# A nanobody against the Bellilinea DUF6922 domain-containing protein

The surface covered by this nanobody is mostly helical, with a patch of aromatic and aliphatic side chains bordered by arginines and aspartates. It belongs to a DUF6922 domain-containing protein from Bellilinea. All structures and binding outcomes here come from computation, not from measurement.

Target sequence: MTNSDRTGLPEFLRSLFWDVDFNRLNWDAHREYIAGRILESGNWNAIRWLRTTWGDDALRAYLLSRKGRGLSPPQLRYWQVVLNLPSDEVDVWIARLKTGIWEKRISG

Starting nanobody: QVQLQESGGGLVQAGGSLRLSCVASGRSLSDDALVWFRQAPGKERKFVAAIREGRTYYAESVKGRFTISRDNAKNTVHLQMNSLKPEDTAVYYCHSPKYGSPDDYWGKGTQVTVSS

Modelled complex:
Amino acid sequence: MTNSDRTGLPEFLRSLFWDVDFNRLNWDAHREYIAGRILESGNWNAIRWLRTTWGDDALRAYLLSRKGRGLSPPQLRYWQVVLNLPSDEVDVWIARLKTGIWEKRISG
Amino acid sequence: QVQLQESGGGLVQAGGSLRLSCVASGRSLSDDALVWFRQAPGKERKFVAAIREGRTYYAESVKGRFTISRDNAKNTVHLQMNSLKPEDTAVYYCHSPKYGSPDDYWGKGTQVTVSS
Repeated sequence: MTNSDRTGLPEFLRSLFWDVDFNRLNWDAHREYIAGRILESGNWNAIRWLRTTWGDDALRAYLLSRKGRGLSPPQLRYWQVVLNLPSDEVDVWIARLKTGIWEKRISG
Repeated sequence: QVQLQESGGGLVQAGGSLRLSCVASGRSLSDDALVWFRQAPGKERKFVAAIREGRTYYAESVKGRFTISRDNAKNTVHLQMNSLKPEDTAVYYCHSPKYGSPDDYWGKGTQVTVSS
């Protein structure tokens, strides 16, 4: 789409990035920020776009490097089954949520 | 090519039980994840339960009450829902995500209504 060519992001993502200047977001420059927001709060269109744009290998590596930070237990279980994440690691990530260490909003 | 169809929804009294089924056609999904989501009116779809290669996972709100199982011979996944509560009222969707393929499959949904 023409809007995605100019910003690197399709227009339907605008509402998800309400707190920044969406026209200045660039996928190549802001990948982890954009991915984090989509994984935390994106609808299914946003999730599909991210998986198409970045790929599941990159998403798997991203979640592993961040140790699942920013995601709720239901979200972590979903991505565990989709991306075949190691059970022993995901179990640890979910256990840490019970200690109250997480700073990010939890949604499911 | 893959099509998913849910069935088994309906109206039930609180404390009752329902058994949902999700039948896949077009291809066998024996190694794929199958996930149940539900969507209450005015809310986002929420994860309910998942099965992958015999391992099962449940949302905390349904753990102990719901059981997901797979019948590979019939290419079908079931969700046995016991001790139903009004909070379980939702449209239930089955979903078949696949690693490496952003094209995913969803059923049309089946309504579950739990009256008090």

Numbering is sequential along each chain, with no antibody scheme applied. At the start, the binder's framework residues F37, F47 and W106 together cover target W44, P74, R77 and Y78. CDR1 and CDR2 gather around target V81, while CDR3 runs from target Y78 and V82 toward R48, R51 and D56.

Every replacement is in the binder. Each design is built from and compared with the reference, the best design so far, which is initially the starting nanobody.

## 1. P102V

P102V in CDR3 weakens predicted binding. The proline rests against target R51 and T52, whereas valine reaches only T52, and the salt bridge from binder D104 to target R48 disappears. The proline ring may hold the loop in a shape that supports these contacts.

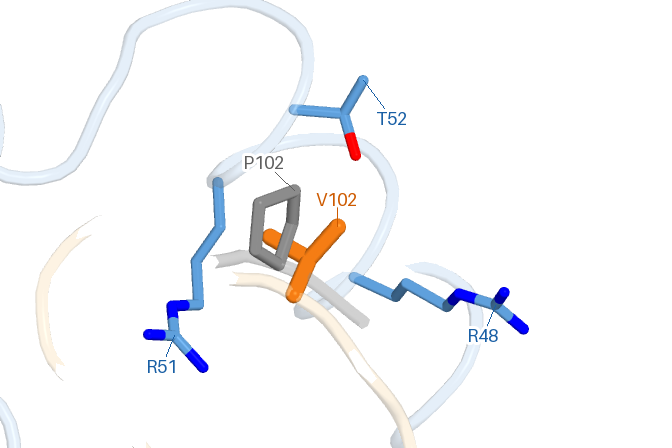
P102V near target R48, R51 and T52, with the old side chain gray, the new one orange and target residues blue. These views use one predicted model apiece and draw its polar contacts as dashes; only those that persist from model to model count as bonds in the text.

## 2. V35F

With V35F in CDR1, the design ranks about level with the reference and is not kept. Phenylalanine extends the valine's contact with target Y78 to V81 and V82. However, binder F47 loses target R77 and Y78, and binder A50 loses V81, so the larger ring seems to trade one set of contacts for another.

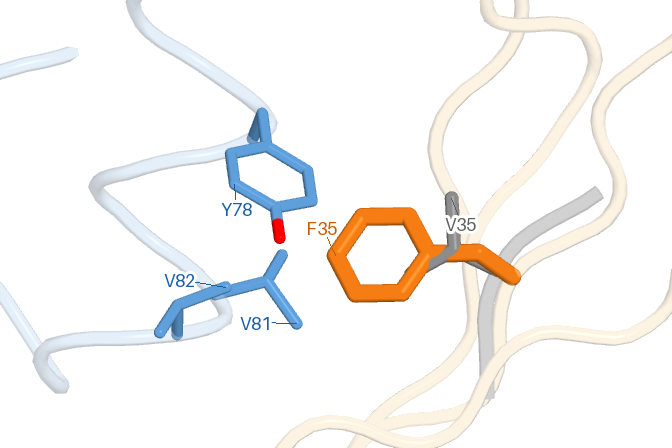
V35F beside target Y78, V81 and V82.

## 3. R55Y and Y57W

The CDR2 replacements R55Y and Y57W give a poorer predicted binder. Binder R55 only grazes target S87, and tyrosine finds no lasting contact. W57 still lies against target Q80 and V81 but gives up R77 and the hydrogen bond to Q80. The loss cannot be assigned to either replacement alone.

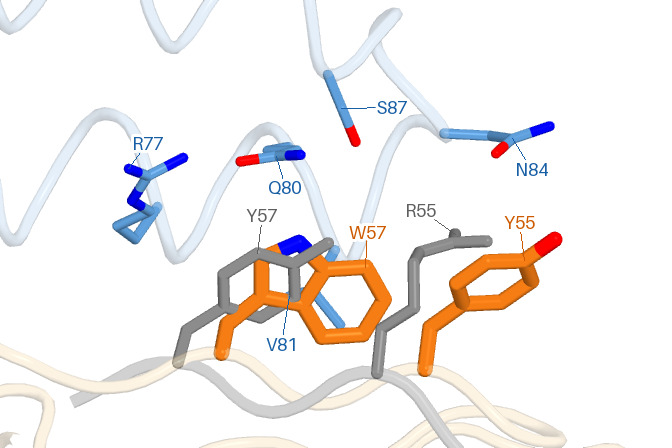
R55Y and Y57W with target R77, Q80, V81, N84 and S87.

## 4. H95V and P97S

Combining H95V and P97S in CDR3 brings a predicted loss. The histidine packs against target Y78 and hydrogen-bonds to it, and valine does neither. S97 keeps the proline's contact with target V82 and adds a hydrogen bond to R51, while binder K98 loses its backbone bond to that arginine. Releasing Y78 is a plausible cost, though it is not tested separately.

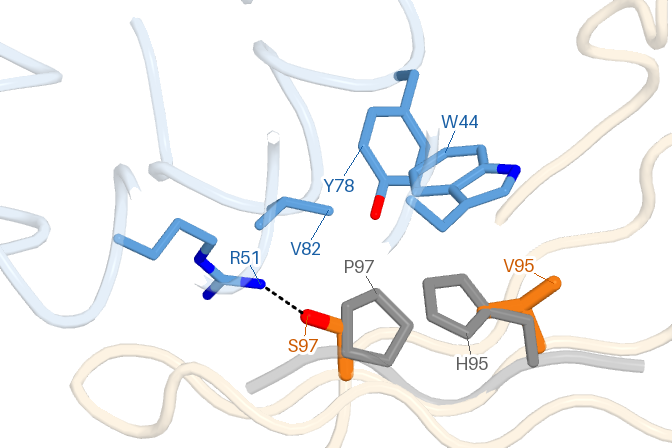
H95V and P97S with target W44, R51, Y78 and V82.

## 5. S101G

S101G in CDR3 leaves predicted binding essentially unchanged, and the reference stays. The hydrogen bond to target R51 comes from the backbone, so glycine makes it too. Binder Y57 loses its bond to target Q80 here as well, suggesting that this bond is dispensable.

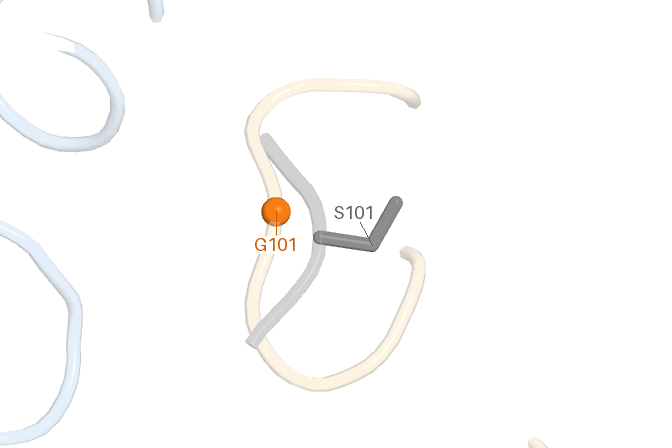
Close-up of S101G in the binder.

## 6. Y57L and G100P

The design with Y57L in CDR2 and G100P in CDR3 ranks far lower. It cannot be placed reliably on the target, so its contacts are unknown. Leucine lacks the aromatic ring that covers target R77, Q80 and V81. Proline has no backbone NH and restricts the loop where glycine bonds to target D56. Either could be responsible.

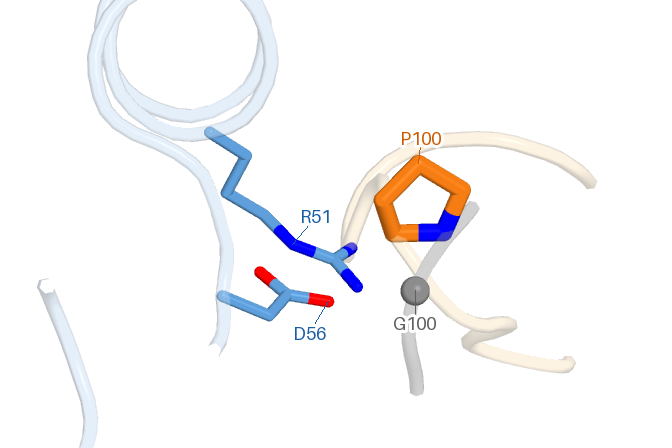
G100P, with the variant laid onto the earlier pose, near target R51 and D56.

## 7. A33T

Predicted binding is stronger with A33T in CDR1, and this design becomes the reference. Alanine sits against target V81, while threonine only brushes it. Binder R52 also loses its packing on V81, and binder Y57 loses target R77 and its bond to Q80. The contacts do not explain the gain.

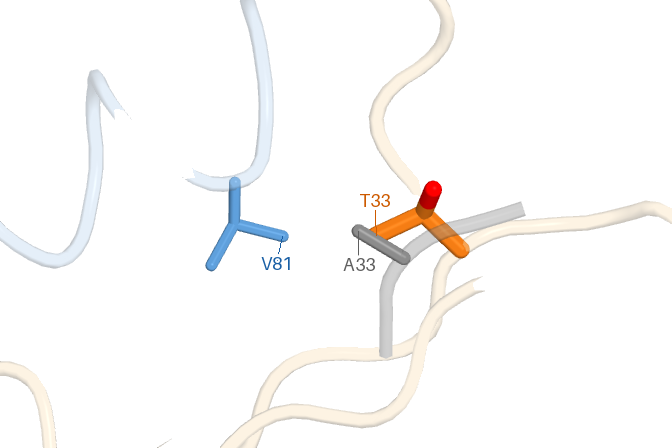
A33T next to target V81.

## 8. P97A and D103N

P97A and D103N, both in CDR3, yield a predicted gain and join T33 in the reference. Alanine makes only glancing contact with target R51, Y78 and V82, where proline packs on V82, and binder R52 regains its packing on target V81. Position 103 has no persistent contact before or after. A more flexible loop or the removal of a negative charge might help, but the two are not separated.

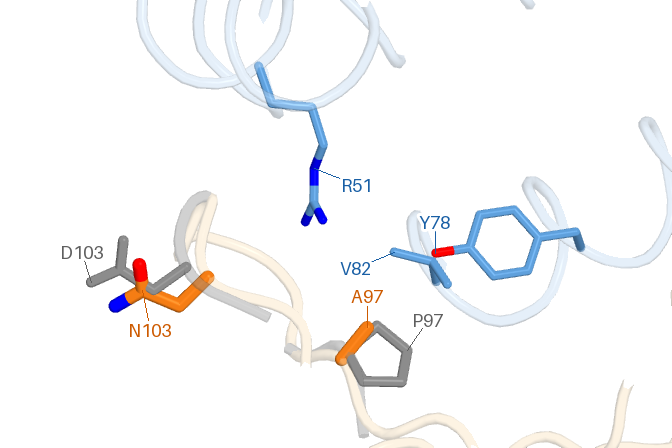
P97A and D103N with target R51, Y78 and V82.

## 9. R52M and Y99S

Predicted binding is much weaker with R52M in CDR2 and Y99S in CDR3, and no dependable pose emerges. In the reference, binder R52 hydrogen-bonds to the backbone of target V81, which a methionine side chain cannot do. Binder Y99 spans target D56, R60 and L83 and bonds to D57, a reach that serine lacks. Two likely anchors are removed at once.

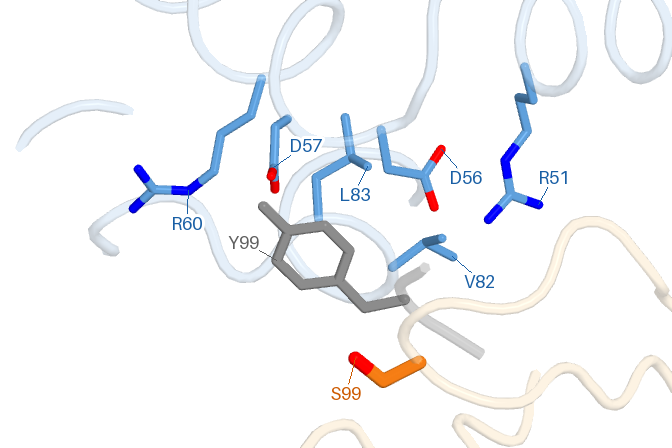
Y99S, with the variant superimposed on the earlier pose, among target R51, D56, D57, R60, V82 and L83.

## 10. R52K and A97L

R52K in CDR2 with A97L in CDR3 makes no appreciable difference to the ranking, so neither is carried forward. Lysine preserves the arginine's hydrogen bond to the backbone of target V81 and adds one to N84, suggesting that either long, positive donor can serve. Leucine packs on target V82, while binder P102 loses contact with R51.

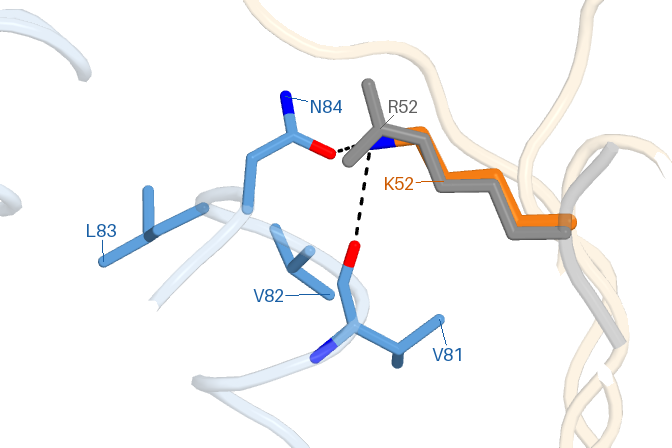
R52K beside target V81, V82, L83 and N84.

## 11. R52L and G100Y

A large predicted loss follows R52L in CDR2 and G100Y in CDR3. The nanobody adopts a different pose. L52 lies on target Y78, V81 and V82 without the arginine's hydrogen bond, and Y100 sits at target G42, N43 and W44 instead of bonding to D56. The rearrangement suggests that the original fit cannot accommodate one or both replacements.

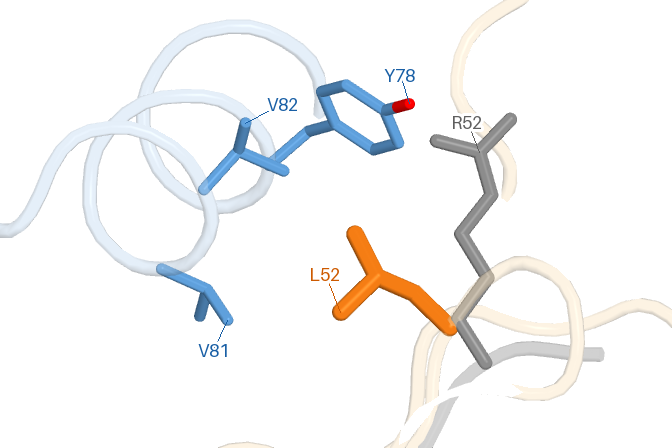
R52L near target Y78, V81 and V82, with the old binder laid onto the new pose.

## 12. Y58E and Y99D

Y58E in CDR2 plus Y99D in CDR3 makes a far poorer predicted binder. Its placement is too uncertain to give contacts. Binder Y58 only skims target R77 in the reference, so suspicion falls more on position 99, where aspartate would remove the ring and put negative charge near target D56 and D57.

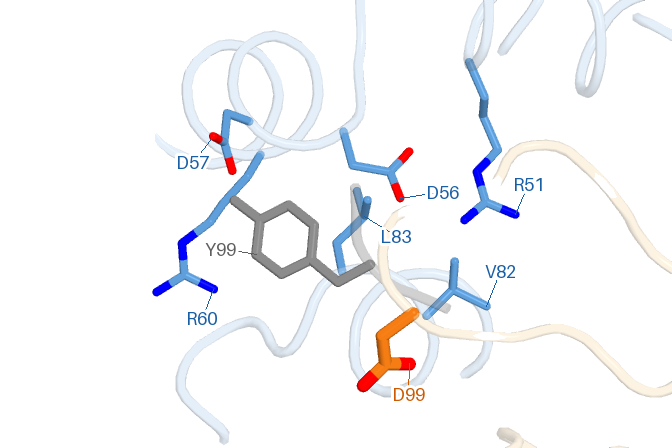
Y99D with target R51, D56, D57, R60, V82 and L83.

## 13. S101D

The ranking holds steady with S101D in CDR3, and serine is retained. Aspartate keeps the backbone hydrogen bond to target R51 but forms no salt bridge with it. As with glycine, the side chain appears to matter little.

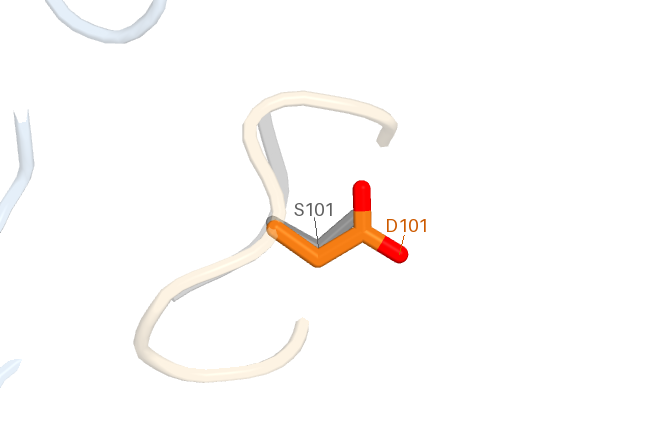
Close-up of S101D in the binder.

## 14. Y99K

Y99K in CDR3 ranks lower than the reference. Lysine forms a salt bridge with target D57 and still touches L83, but it loses the tyrosine's packing on D56 and R60 and brings its positive charge close to R60. A neutral ring probably suits this mixed-charge site better.

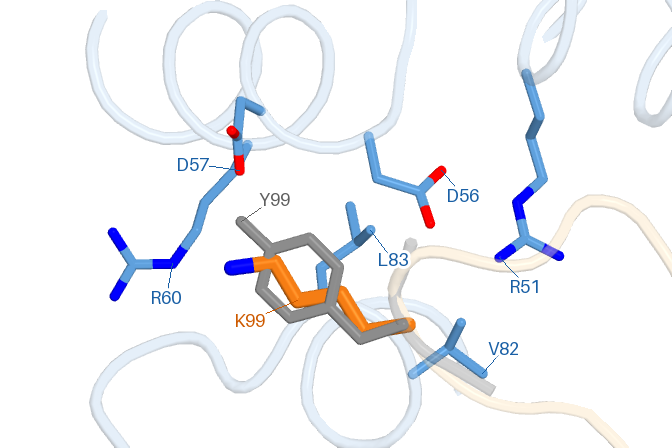
Y99K among target R51, D56, D57, R60, V82 and L83.

## 15. A97W

With A97W in CDR3, predicted binding becomes far weaker. Where alanine hardly touches the target, tryptophan presses against R51, Y78, W79 and V82 and hydrogen-bonds to the V82 backbone. Binder P102 loses target R51, but that also happens in design 10 without penalty. Despite the added contacts, the indole may simply be too bulky for this space.

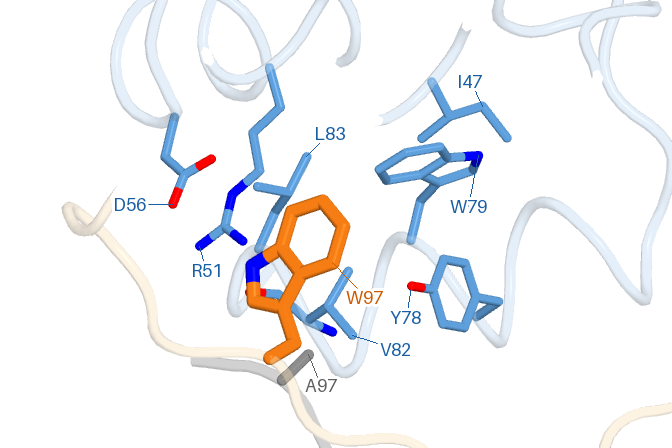
A97W surrounded by target I47, R51, D56, Y78, W79, V82 and L83.

## 16. Y99A

Y99A in CDR3 is a predicted loss. Alanine only grazes target R51, D56 and V82, leaving the tyrosine's other partners, D57, R60 and L83, out of reach. Since no charge is introduced, the result suggests that the tyrosine itself contributes.

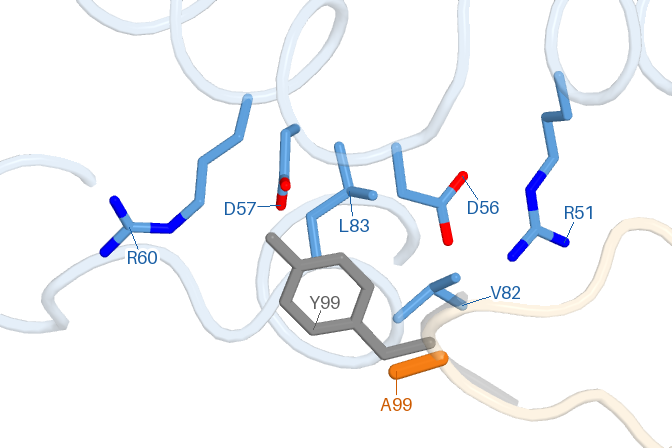
Y99A with target R51, D56, D57, R60, V82 and L83.

## 17. T33A and K98R

T33A in CDR1 with K98R in CDR3 produces a better predicted binder, which becomes the reference. Threonine rests on target V81 in the preceding reference, and the restored alanine contacts both V81 and V82. Arginine keeps the lysine's backbone bond to target R51, and binder Y57 recovers target R77 and its bond to Q80. Neither replacement can be credited alone, especially as threonine ranks above alanine in design 7.

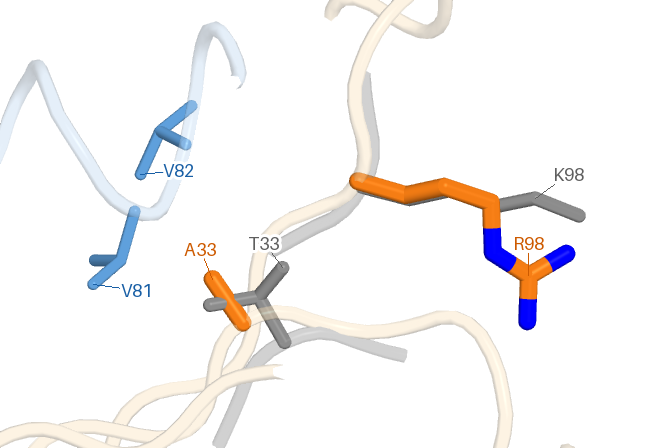
T33A and K98R with target V81 and V82.

## 18. E53G and S101D

E53G in CDR2 with S101D in CDR3 ranks about the same, and the reference stands. Position 53 has no stable contact in either form, and D101 again keeps the backbone bond to target R51. Binder R52 loses target N84 and binder R55 loses its bond to S87, at no evident net cost.

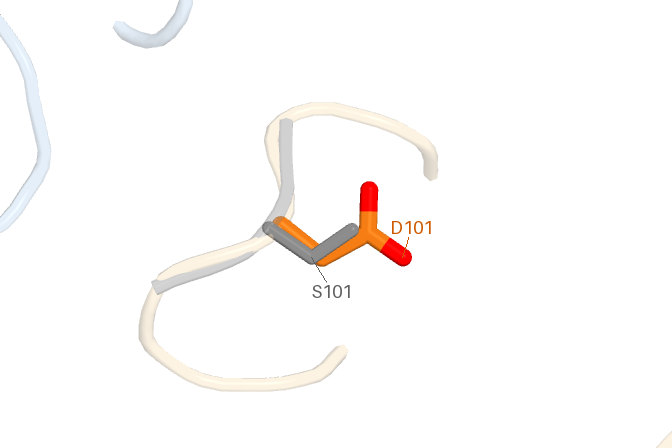
Close-up of the S101D replacement.

## The final design

Design 17 is the best overall, ranking far above the start with a confidently predicted interface. It carries P97A, K98R and D103N, with position 33 back at alanine.

Final nanobody: QVQLQESGGGLVQAGGSLRLSCVASGRSLSDDALVWFRQAPGKERKFVAAIREGRTYYAESVKGRFTISRDNAKNTVHLQMNSLKPEDTAVYYCHSARYGSPNDYWGKGTQVTVSS

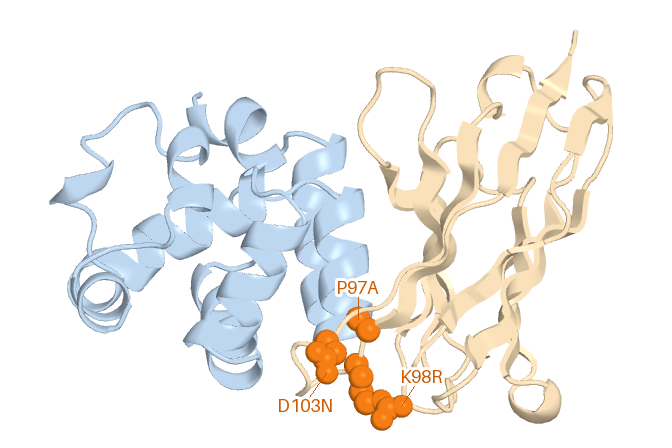
The final complex, with the target pale blue, the binder pale orange and side chains that differ from the start as orange spheres.

## What this target wants from a binder

The predictions favor tyrosine at binder position 99, covering target D56, R60 and L83 and bonding to D57. They also favor proline at 102, against target R51 and T52, and a small residue such as alanine at 97, although leucine is tolerated alongside R52K.

Evidence from paired replacements is less direct. It supports arginine or lysine at binder position 52 to bond to the target V81 backbone, histidine at 95 against target Y78, tyrosine at 57, and glycine at 100 beside target D56. Binder F37, F47 and W106 cover the hydrophobic patch and D104 pairs with target R48, but these positions are never varied.

Binder positions 98 and 101 hold target R51 through their backbone, and 101 accepts serine, glycine or aspartate. The predictions argue against tryptophan at 97, small or charged residues at 99 and, more tentatively, nonpolar residues at 52 or proline and tyrosine at 100. Extra bulk against this surface can add contacts without strengthening predicted binding.